# Nanobody design against 2'-deoxynucleoside 5'-phosphate N-hydrolase 1

Target sequence: MKAYITCPISHTRERLNLLPEIKKIVEARGIEAFVFKEGGTPEEIFQRDYRELKTSDLLIAEVSERSHGVGIEIGLSYALGLKRILLIERGQYVSKLAEGIPDTILIEYKDSQELKELLDNALK

Starting nanobody (the binder, numbered sequentially): EVQLVESGGGLVQAGGSLRLFCAASGFTSDYKYTAWLRQAPGKRREWVALIWKDGILMYADSVKDRFTISRDNAKNTVSLQMNSLKPEDTAIYFCARSPPGAPDLWGQGTQVTVSS

Here is the predicted structure of the unmutated complex.
């Protein structure tokens, strides 16, 4: 099983710091993890992201801030048949379109410690 | 043709138990997971439990330690054992499965009603 892990990148580093911890939790369960990478031309980024999503079973996306990139990844995950786990900070708004995708797992958290606990408890 | 058919729903008293079954047919062996979801009146459909093809399990926090998802490959079924049922567990329960490269397919659902 393989997970694709992502968050908004362009205007906050707080969410970016969560990705190594999410990766660690996922890998502790024997799940292969790909963490979203910047770098390359727009075409290279999209081709890499699409290839990694297509070979993944699970999307784990931090969604506390709006991001066109994360939105595209969520949409592709539905079409490609991935399971979605969306991580959202308490008090933040998730897009109605993303809310409308059926069978999405939404984990609401107050801080990074609770996020780690809730995600770890969701995975058995 | 691929199908998912849920069964085992019914009326049960609070504190009781119920076992749901999802019969899957027509799927190739390369499906990714099977999930149980539920939808209560006036509420959004929410996930309940999931079993990955490789055997990894996931549970919603609200049902952890009360519900158990399991698979019977000989019968091509996935089941949900529901213990310590609460009125809040009242919902239509749906089975869903992800074929490779395509969105989930859904069953028709089975009603579970938990009386106080």
């Amino acid at each position: 099983m393989k997970a694709y892990i992502t968050c908004p990148i362009s205007h906050t580093r707080e969410r970016l710091n969560l990705l190594p911890e999410i990766k660690k939790i996922v890998e502790a369960r024997g799940i292969e993890a790909f963490v979203f990478k910047e770098g390359g031309t727009p075409e290279e980024i999209f081709q890499r992201d699409y290839r990694e999503l297509k070979t993944s079973d699970l999307l784990i996306a931090e969604v506390s801030e709006r991001s066109h990139g994360v939105g595209i990844e969520i949409g592709l995950s539905y079409a490609l048949g991935l399971k979605r786990i969306l991580l959202i900070e308490r008090g933040q708004y998730v897009s109605k379109l993303a809310e409308g995708i059926p069978d999405t797992i939404l984990i609401e958290y107050k801080d990074s410690q609770e996020l780690k606990e809730l995600l770890d408890n969701a995975l058995k | 043709e691929v199908q998912l058919v849920e069964s085992g729903g019914g009326l049960v008293q609070a504190g009781g138990s119920l076992r749901l079954f999802c019969a899957a047919s027509g799927f190739t062996s390369d499906y990714k997971y099977t999930a149980w979801l539920r939808q209560a009146p006036g509420k959004r459909r929410e996930w309940v439990a999931l079993i990955w093809k490789d055997g990894i399990l996931m549970y919603a926090d609200s049902v952890k330690d009360r519900f158990t998802i399991s698979r019977d490959n000989a019968k091509n079924t996935v089941s949900l054992q529901m213990n310590s049922l609460k009125p809040e567990d009242t919902a239509i329960y749906f089975c869903a499965r992800s074929p490779p490269g395509a969105p989930d397919l859904w069953g028709q659902g089975t009603q579970v009603t938990v009386s106080s």

All structures here are modeled, so every effect on binding is a prediction rather than a measurement.

## Y33S

The Y33S mutant, altered in CDR1, is predicted to perform on par with the starting design, which is the first reference. Binder Y33 rests against K83 on a target strand, whereas serine hardly reaches it. Binder D104 gains a salt bridge to K83, while binder S98 loses a hydrogen bond to the target's G81 backbone. These shifts may offset each other, and the change is not kept.

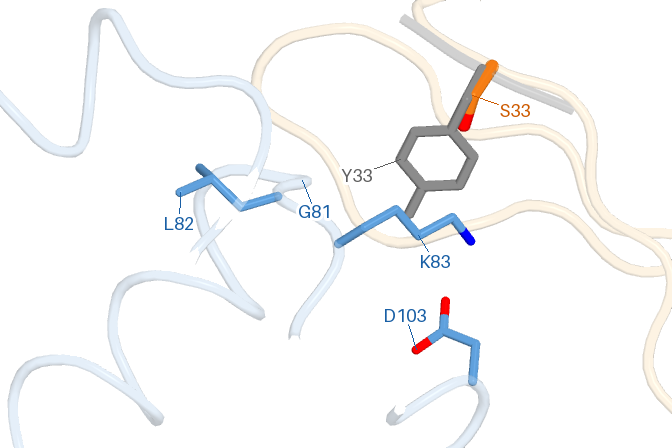
Y33S near target G81, L82, K83 and D103, with the old side chain in gray, the new one in orange and target residues in blue. Each close-up shows one of several predicted models, with close polar atoms joined by dashes; the discussion ignores those that don't recur across predictions.

## W52F

Introducing W52F into CDR2 increases the binder's predicted affinity. Phenylalanine covers the same target residues as tryptophan: M1, D57, L58 and K83. Nearby, binder D54 now touches M1 and hydrogen bonds to its backbone, although binder K32 and R44 lose packing against target D57 and E99, respectively. The smaller ring may let the loop settle closer without giving up aromatic contact. This mutant becomes the reference.

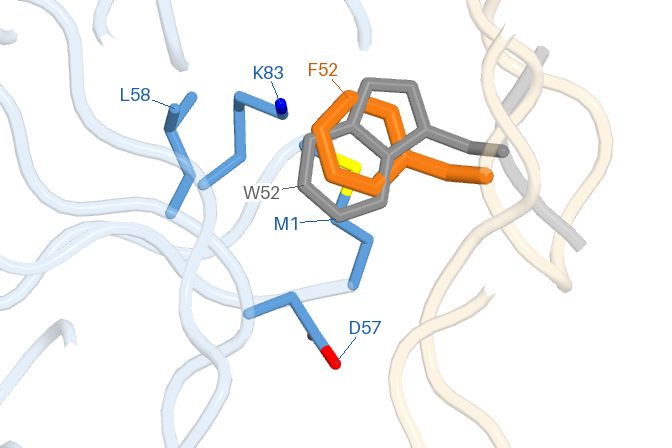
W52F beside target M1, D57, L58 and K83.

## A102S

With A102S in CDR3, the binder is expected to bind equally well. Alanine only grazes target residues Y78 to G81. Serine makes a backbone-to-backbone hydrogen bond with G81, but this needs no hydroxyl, and alanine makes it too in the starting model. Added contacts from binder R44 and S98 bring no clear benefit, so A102 stays.

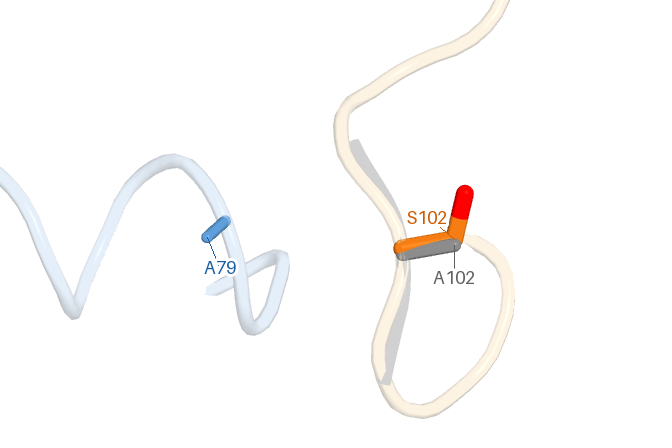
A102S beside target A79.

## F52E

Modeled against the target, F52E shows a large loss in affinity. The reference's ring lies on target M1, D57, L58 and K83, but the mutant has no reliably predicted position on the target. Glutamate probably suits this patch poorly because it removes a broad nonpolar face and brings negative charge near D57. F52 is retained.

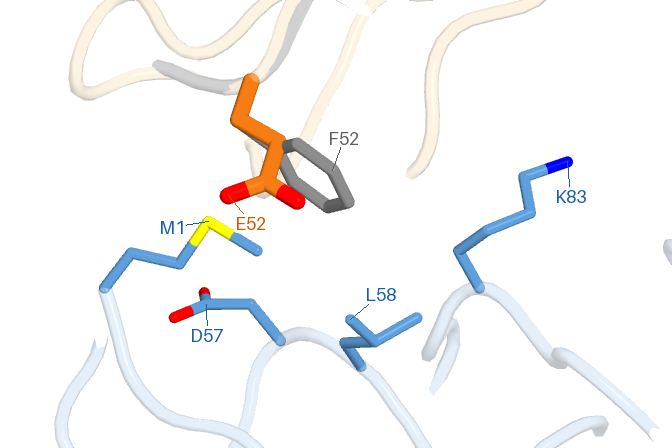
F52E laid onto the reference pose, with target M1, D57, L58 and K83.

## L50E

The L50E mutant, also in CDR2, is predicted to perform far worse than the reference. Binder L50 packs against target K83, and with glutamate the model finds no convincing complex. An acid might seem a natural partner for lysine, but lysine also has a long hydrocarbon stem, which leucine may be covering. The change is dropped.

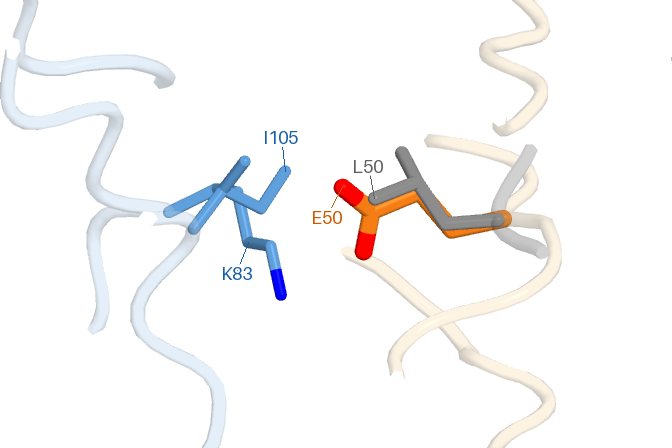
L50E near target K83 and I105.

## K32S+L50Q

Introducing K32S+L50Q into CDR1 and CDR2 sharply decreases predicted affinity. In the reference, binder K32 hydrogen bonds to the target's S56 backbone and binder L50 contacts target K83. The mutant cannot be placed with confidence. Shortening the lysine or making position 50 polar could each hurt, and this pair does not separate them. Neither is kept.

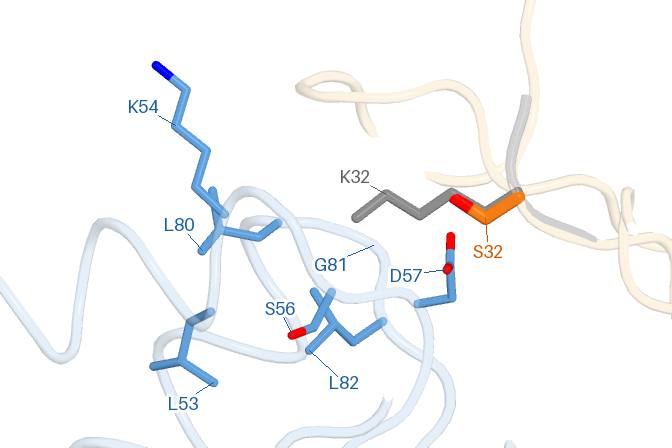
K32S from the double mutant laid onto the reference pose, near target K54, S56, D57 and G81.

## F52I+S98Q

If F52I+S98Q is made, the binder is expected to bind much worse. Binder F52 loses the ring that covers target M1, D57, L58 and K83, while S98 in CDR3, which only brushes target G81, grows larger. No dependable binding pose emerges. Isoleucine may be the wrong shape, or glutamine may crowd the target, but neither can be singled out. The reference stands.

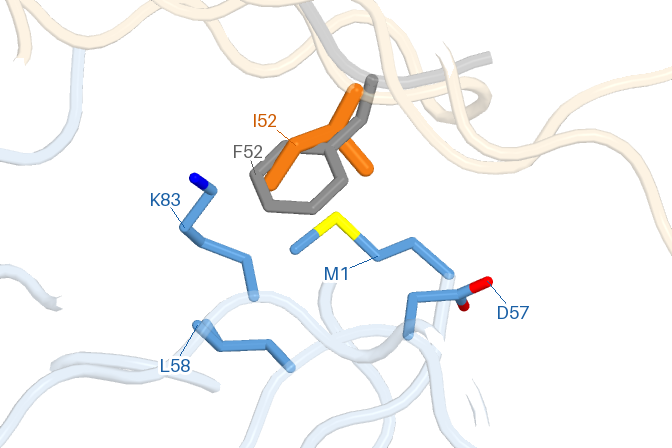
F52I from the double mutant laid onto the reference pose, with target M1, D57, L58 and K83.

## D54S+Y59D

The CDR2 mutant D54S+Y59D shows a gain in predicted affinity. Serine at binder position 54 still touches target M1 but lacks the aspartate's hydrogen bond. At position 59, tyrosine simply lies against target K124, whereas aspartate keeps that contact and adds a salt bridge to it, plus a backbone-to-backbone hydrogen bond with target A122. Binder L57 also gains packing on K124 as binder K64 loses it.

The new charge pair is a plausible source of the gain, though neither change is tested alone. Both enter the reference.

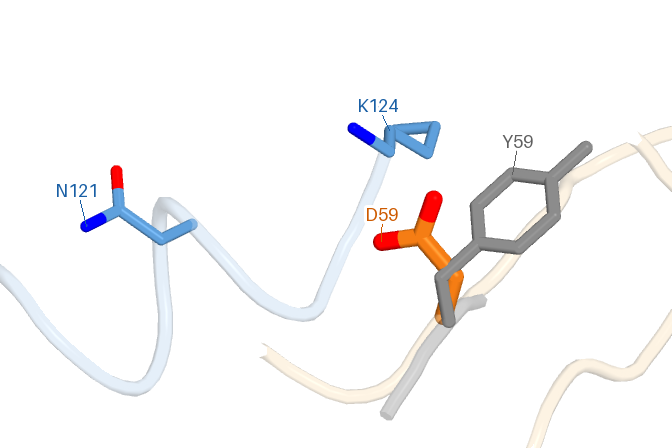
Y59D from the double mutant, beside target N121 and K124.

## Y33W

Against the target, Y33W is predicted to perform about as well as the reference. Like tyrosine, tryptophan at this CDR1 position contacts target K83. It also reaches target D103 and hydrogen bonds to the G81 backbone. The extra contacts yield no evident advantage, so Y33 remains.

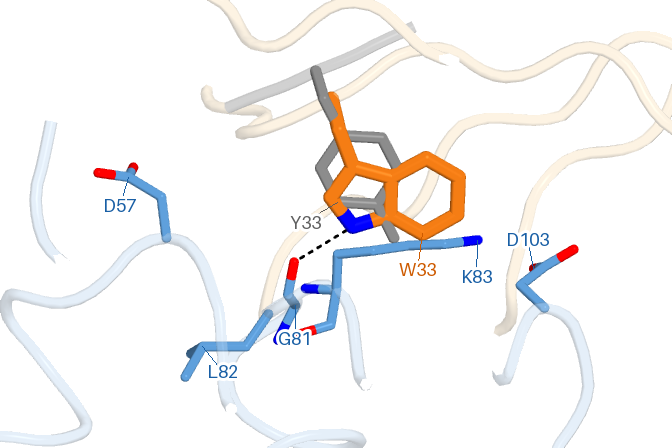
Y33W among target D57, G81, L82, K83 and D103.

## K32H

Introducing K32H into CDR1 greatly decreases predicted affinity. Histidine keeps the lysine's packing against target D57 and G81, but hydrogen bonds to D57 instead of the S56 backbone. It is shorter and mostly uncharged at neutral pH, so it may be a poor substitute for a flexible, positive side chain beside this acidic loop residue. K32 is kept.

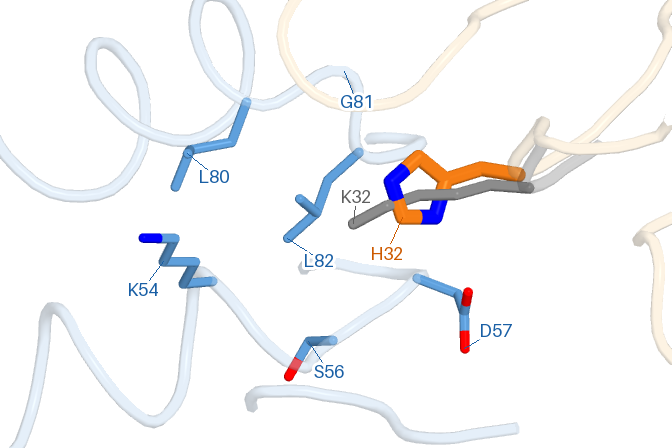
K32H near target K54, S56, D57 and G81.

## Y33F

With Y33F, the binder is expected to bind far worse. Binder Y33 lies against target K83, and removing its hydroxyl leaves the model without a trustworthy complex. Serine and tryptophan, both tolerated so far, can donate a hydrogen bond while phenylalanine cannot, but the reference's contacts do not explain so large a drop. The change is discarded.

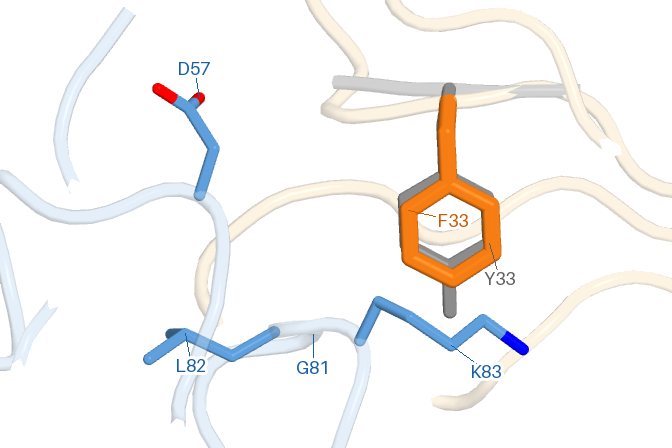
Y33F laid onto the reference pose, with target D57, G81, L82 and K83.

## L57M

Modeled against the target, the CDR2 change L57M gives a gain in affinity. Both leucine and methionine pack against target K124 and share a backbone-to-backbone hydrogen bond with it. The only addition is elsewhere, where binder K32 now touches target S56. Methionine's flexibility may improve the fit, although the contacts reveal no clear cause. L57M joins the reference.

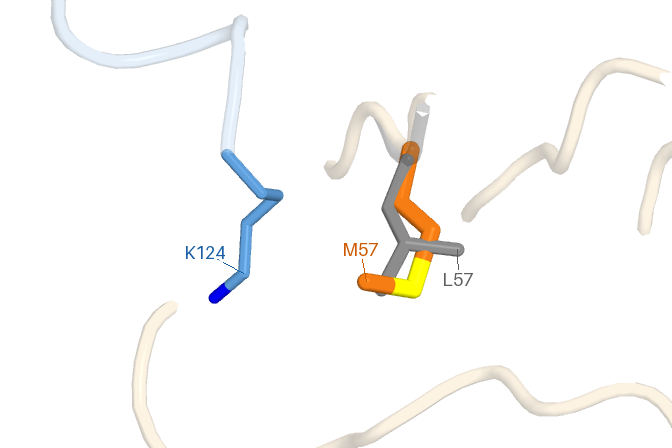
L57M beside target K124.

## I56P

The I56P mutant is predicted to perform worse than the reference. Binder I56 in CDR2 spans two nonpolar target residues, M1 and I31, while proline touches only M1. Losing I31 is a likely cost, and proline may also constrain the loop's backbone. Isoleucine stays.

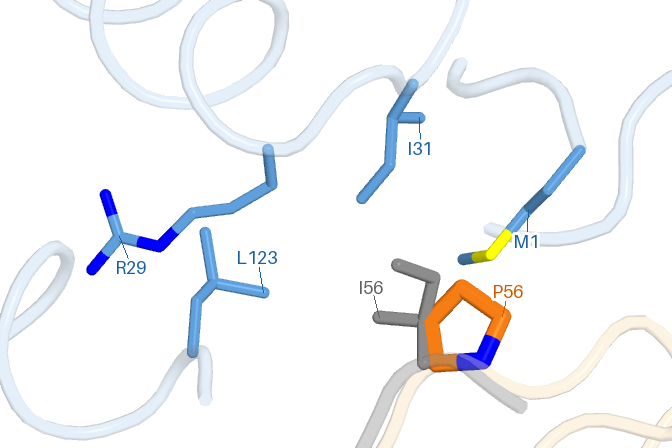
I56P near target M1, R29, I31 and L123.

## K32S

Introducing K32S alone causes a large decrease in predicted affinity. In the current reference, binder K32 hydrogen bonds to the target's S56 backbone, forms a salt bridge with D57 and packs against S56, D57, G81 and L82. Serine retains only a contact with D57.

As with histidine, the loss of reach and charge probably matters. This change might also be enough to explain the K32S+L50Q result, although that mutant has a different background. The reference keeps K32.

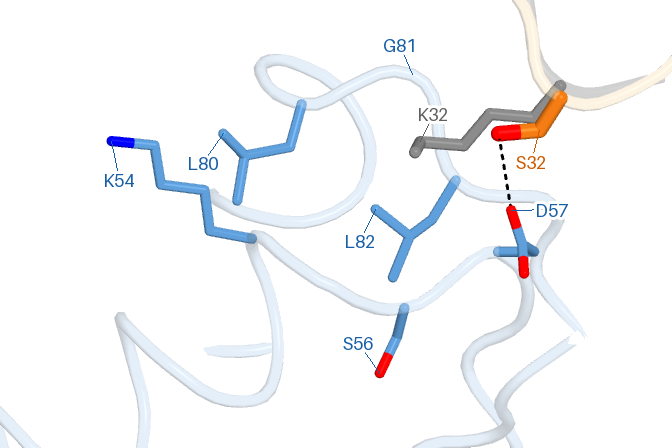
K32S near target K54, S56, D57, G81 and L82.

## D104Y

If D104Y is made in CDR3, the binder is expected to bind better. Aspartate makes only glancing contact with target Y78, P102 and D103. Tyrosine packs against all three and hydrogen bonds to D103, while its backbone bonds to Y78. It probably helps both by filling this space and by removing a negative charge near the acidic D103.

Elsewhere, binder S98 gains packing on target G81. Binder K32 gives up its D57 salt bridge and S56 packing but gains a hydrogen bond to the target's K54 backbone. The mutant becomes the reference.

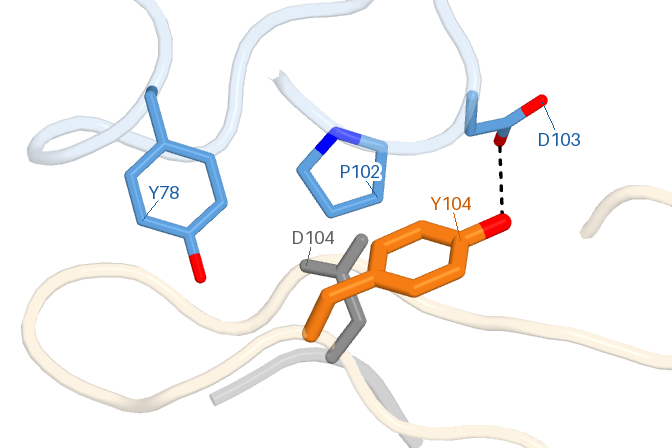
D104Y beside target Y78, P102 and D103.

## Y33W

Modeled on this newer reference, Y33W shows a loss in affinity. Binder Y33 now contacts target D103 and hydrogen bonds to it, besides touching K83. Tryptophan keeps K83 and bonds to the target's G81 backbone but loses D103. Binder P100 also loses its contact with target L80, and binder Y104 its backbone bond to target Y78. A change that was neutral earlier may cost more now that tyrosine and CDR3 have more contacts to disturb. It is not kept.

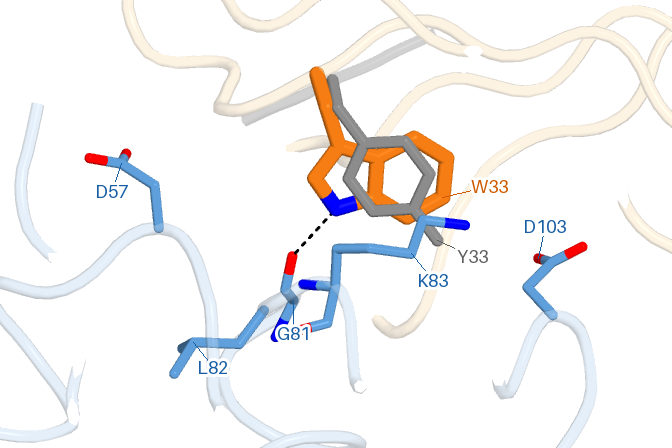
Y33W among target D57, G81, L82, K83 and D103.

## I56V

The I56V mutant is predicted to perform on par with the reference. Valine is one carbon smaller than isoleucine but, unlike proline, still reaches both target M1 and I31. This supports the idea that covering both matters at this CDR2 position. With no clear gain, I56 stays.

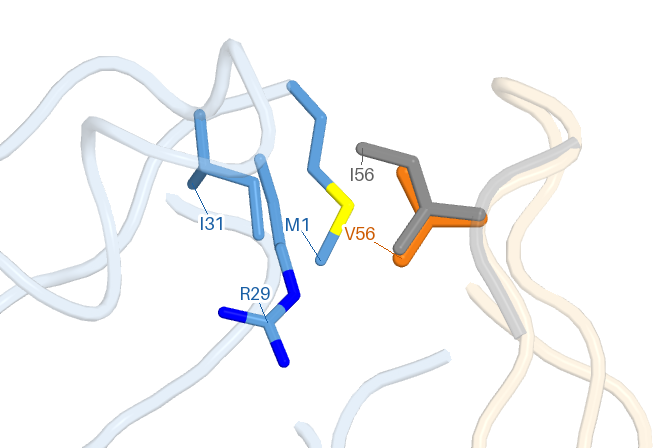
I56V near target M1, R29 and I31.

## Final design

The best design overall carries W52F+D54S+L57M+Y59D+D104Y. It is predicted to bind far better than the starting nanobody, and its interface is modeled with confidence.

Final sequence: EVQLVESGGGLVQAGGSLRLFCAASGFTSDYKYTAWLRQAPGKRREWVALIFKSGIMMDADSVKDRFTISRDNAKNTVSLQMNSLKPEDTAIYFCARSPPGAPYLWGQGTQVTVSS

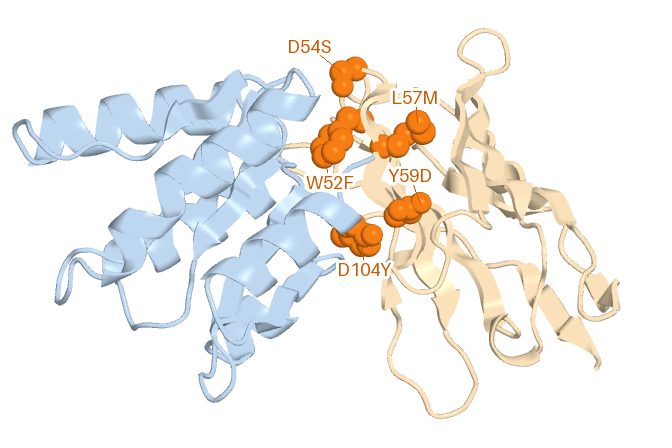
The final complex, with the target in pale blue, the binder in pale orange and side chains that differ from the start as orange spheres.

## What the target wants from a binder

The predictions favor nonpolar cover over the target's strands and neighboring loops. Binder position 52 does best with phenylalanine against M1, D57, L58 and K83. Position 50 favors leucine against K83, and position 56 accepts isoleucine or valine across M1 and I31. Binder L37, W47 and M58 also touch the target, at D103, I105 and I85 respectively, but remain untested.

Around this patch, the models favor well-placed polar groups. Binder position 32 needs a long, positive lysine reaching the target backbone at K54 and S56. Tyrosines at 33 and 104 both hydrogen bond to target D103, with Y104 also covering Y78 and P102. At the end of the modeled target chain, K124 is met by binder M57 and D59, the latter supported only in combination with S54.

The predictions argue against acids at binder positions 50, 52 and 104, histidine or serine at 32, and proline at 56. Position 33 disfavors phenylalanine and, once Y104 is present, tryptophan. The pairs K32S+L50Q and F52I+S98Q are also best avoided.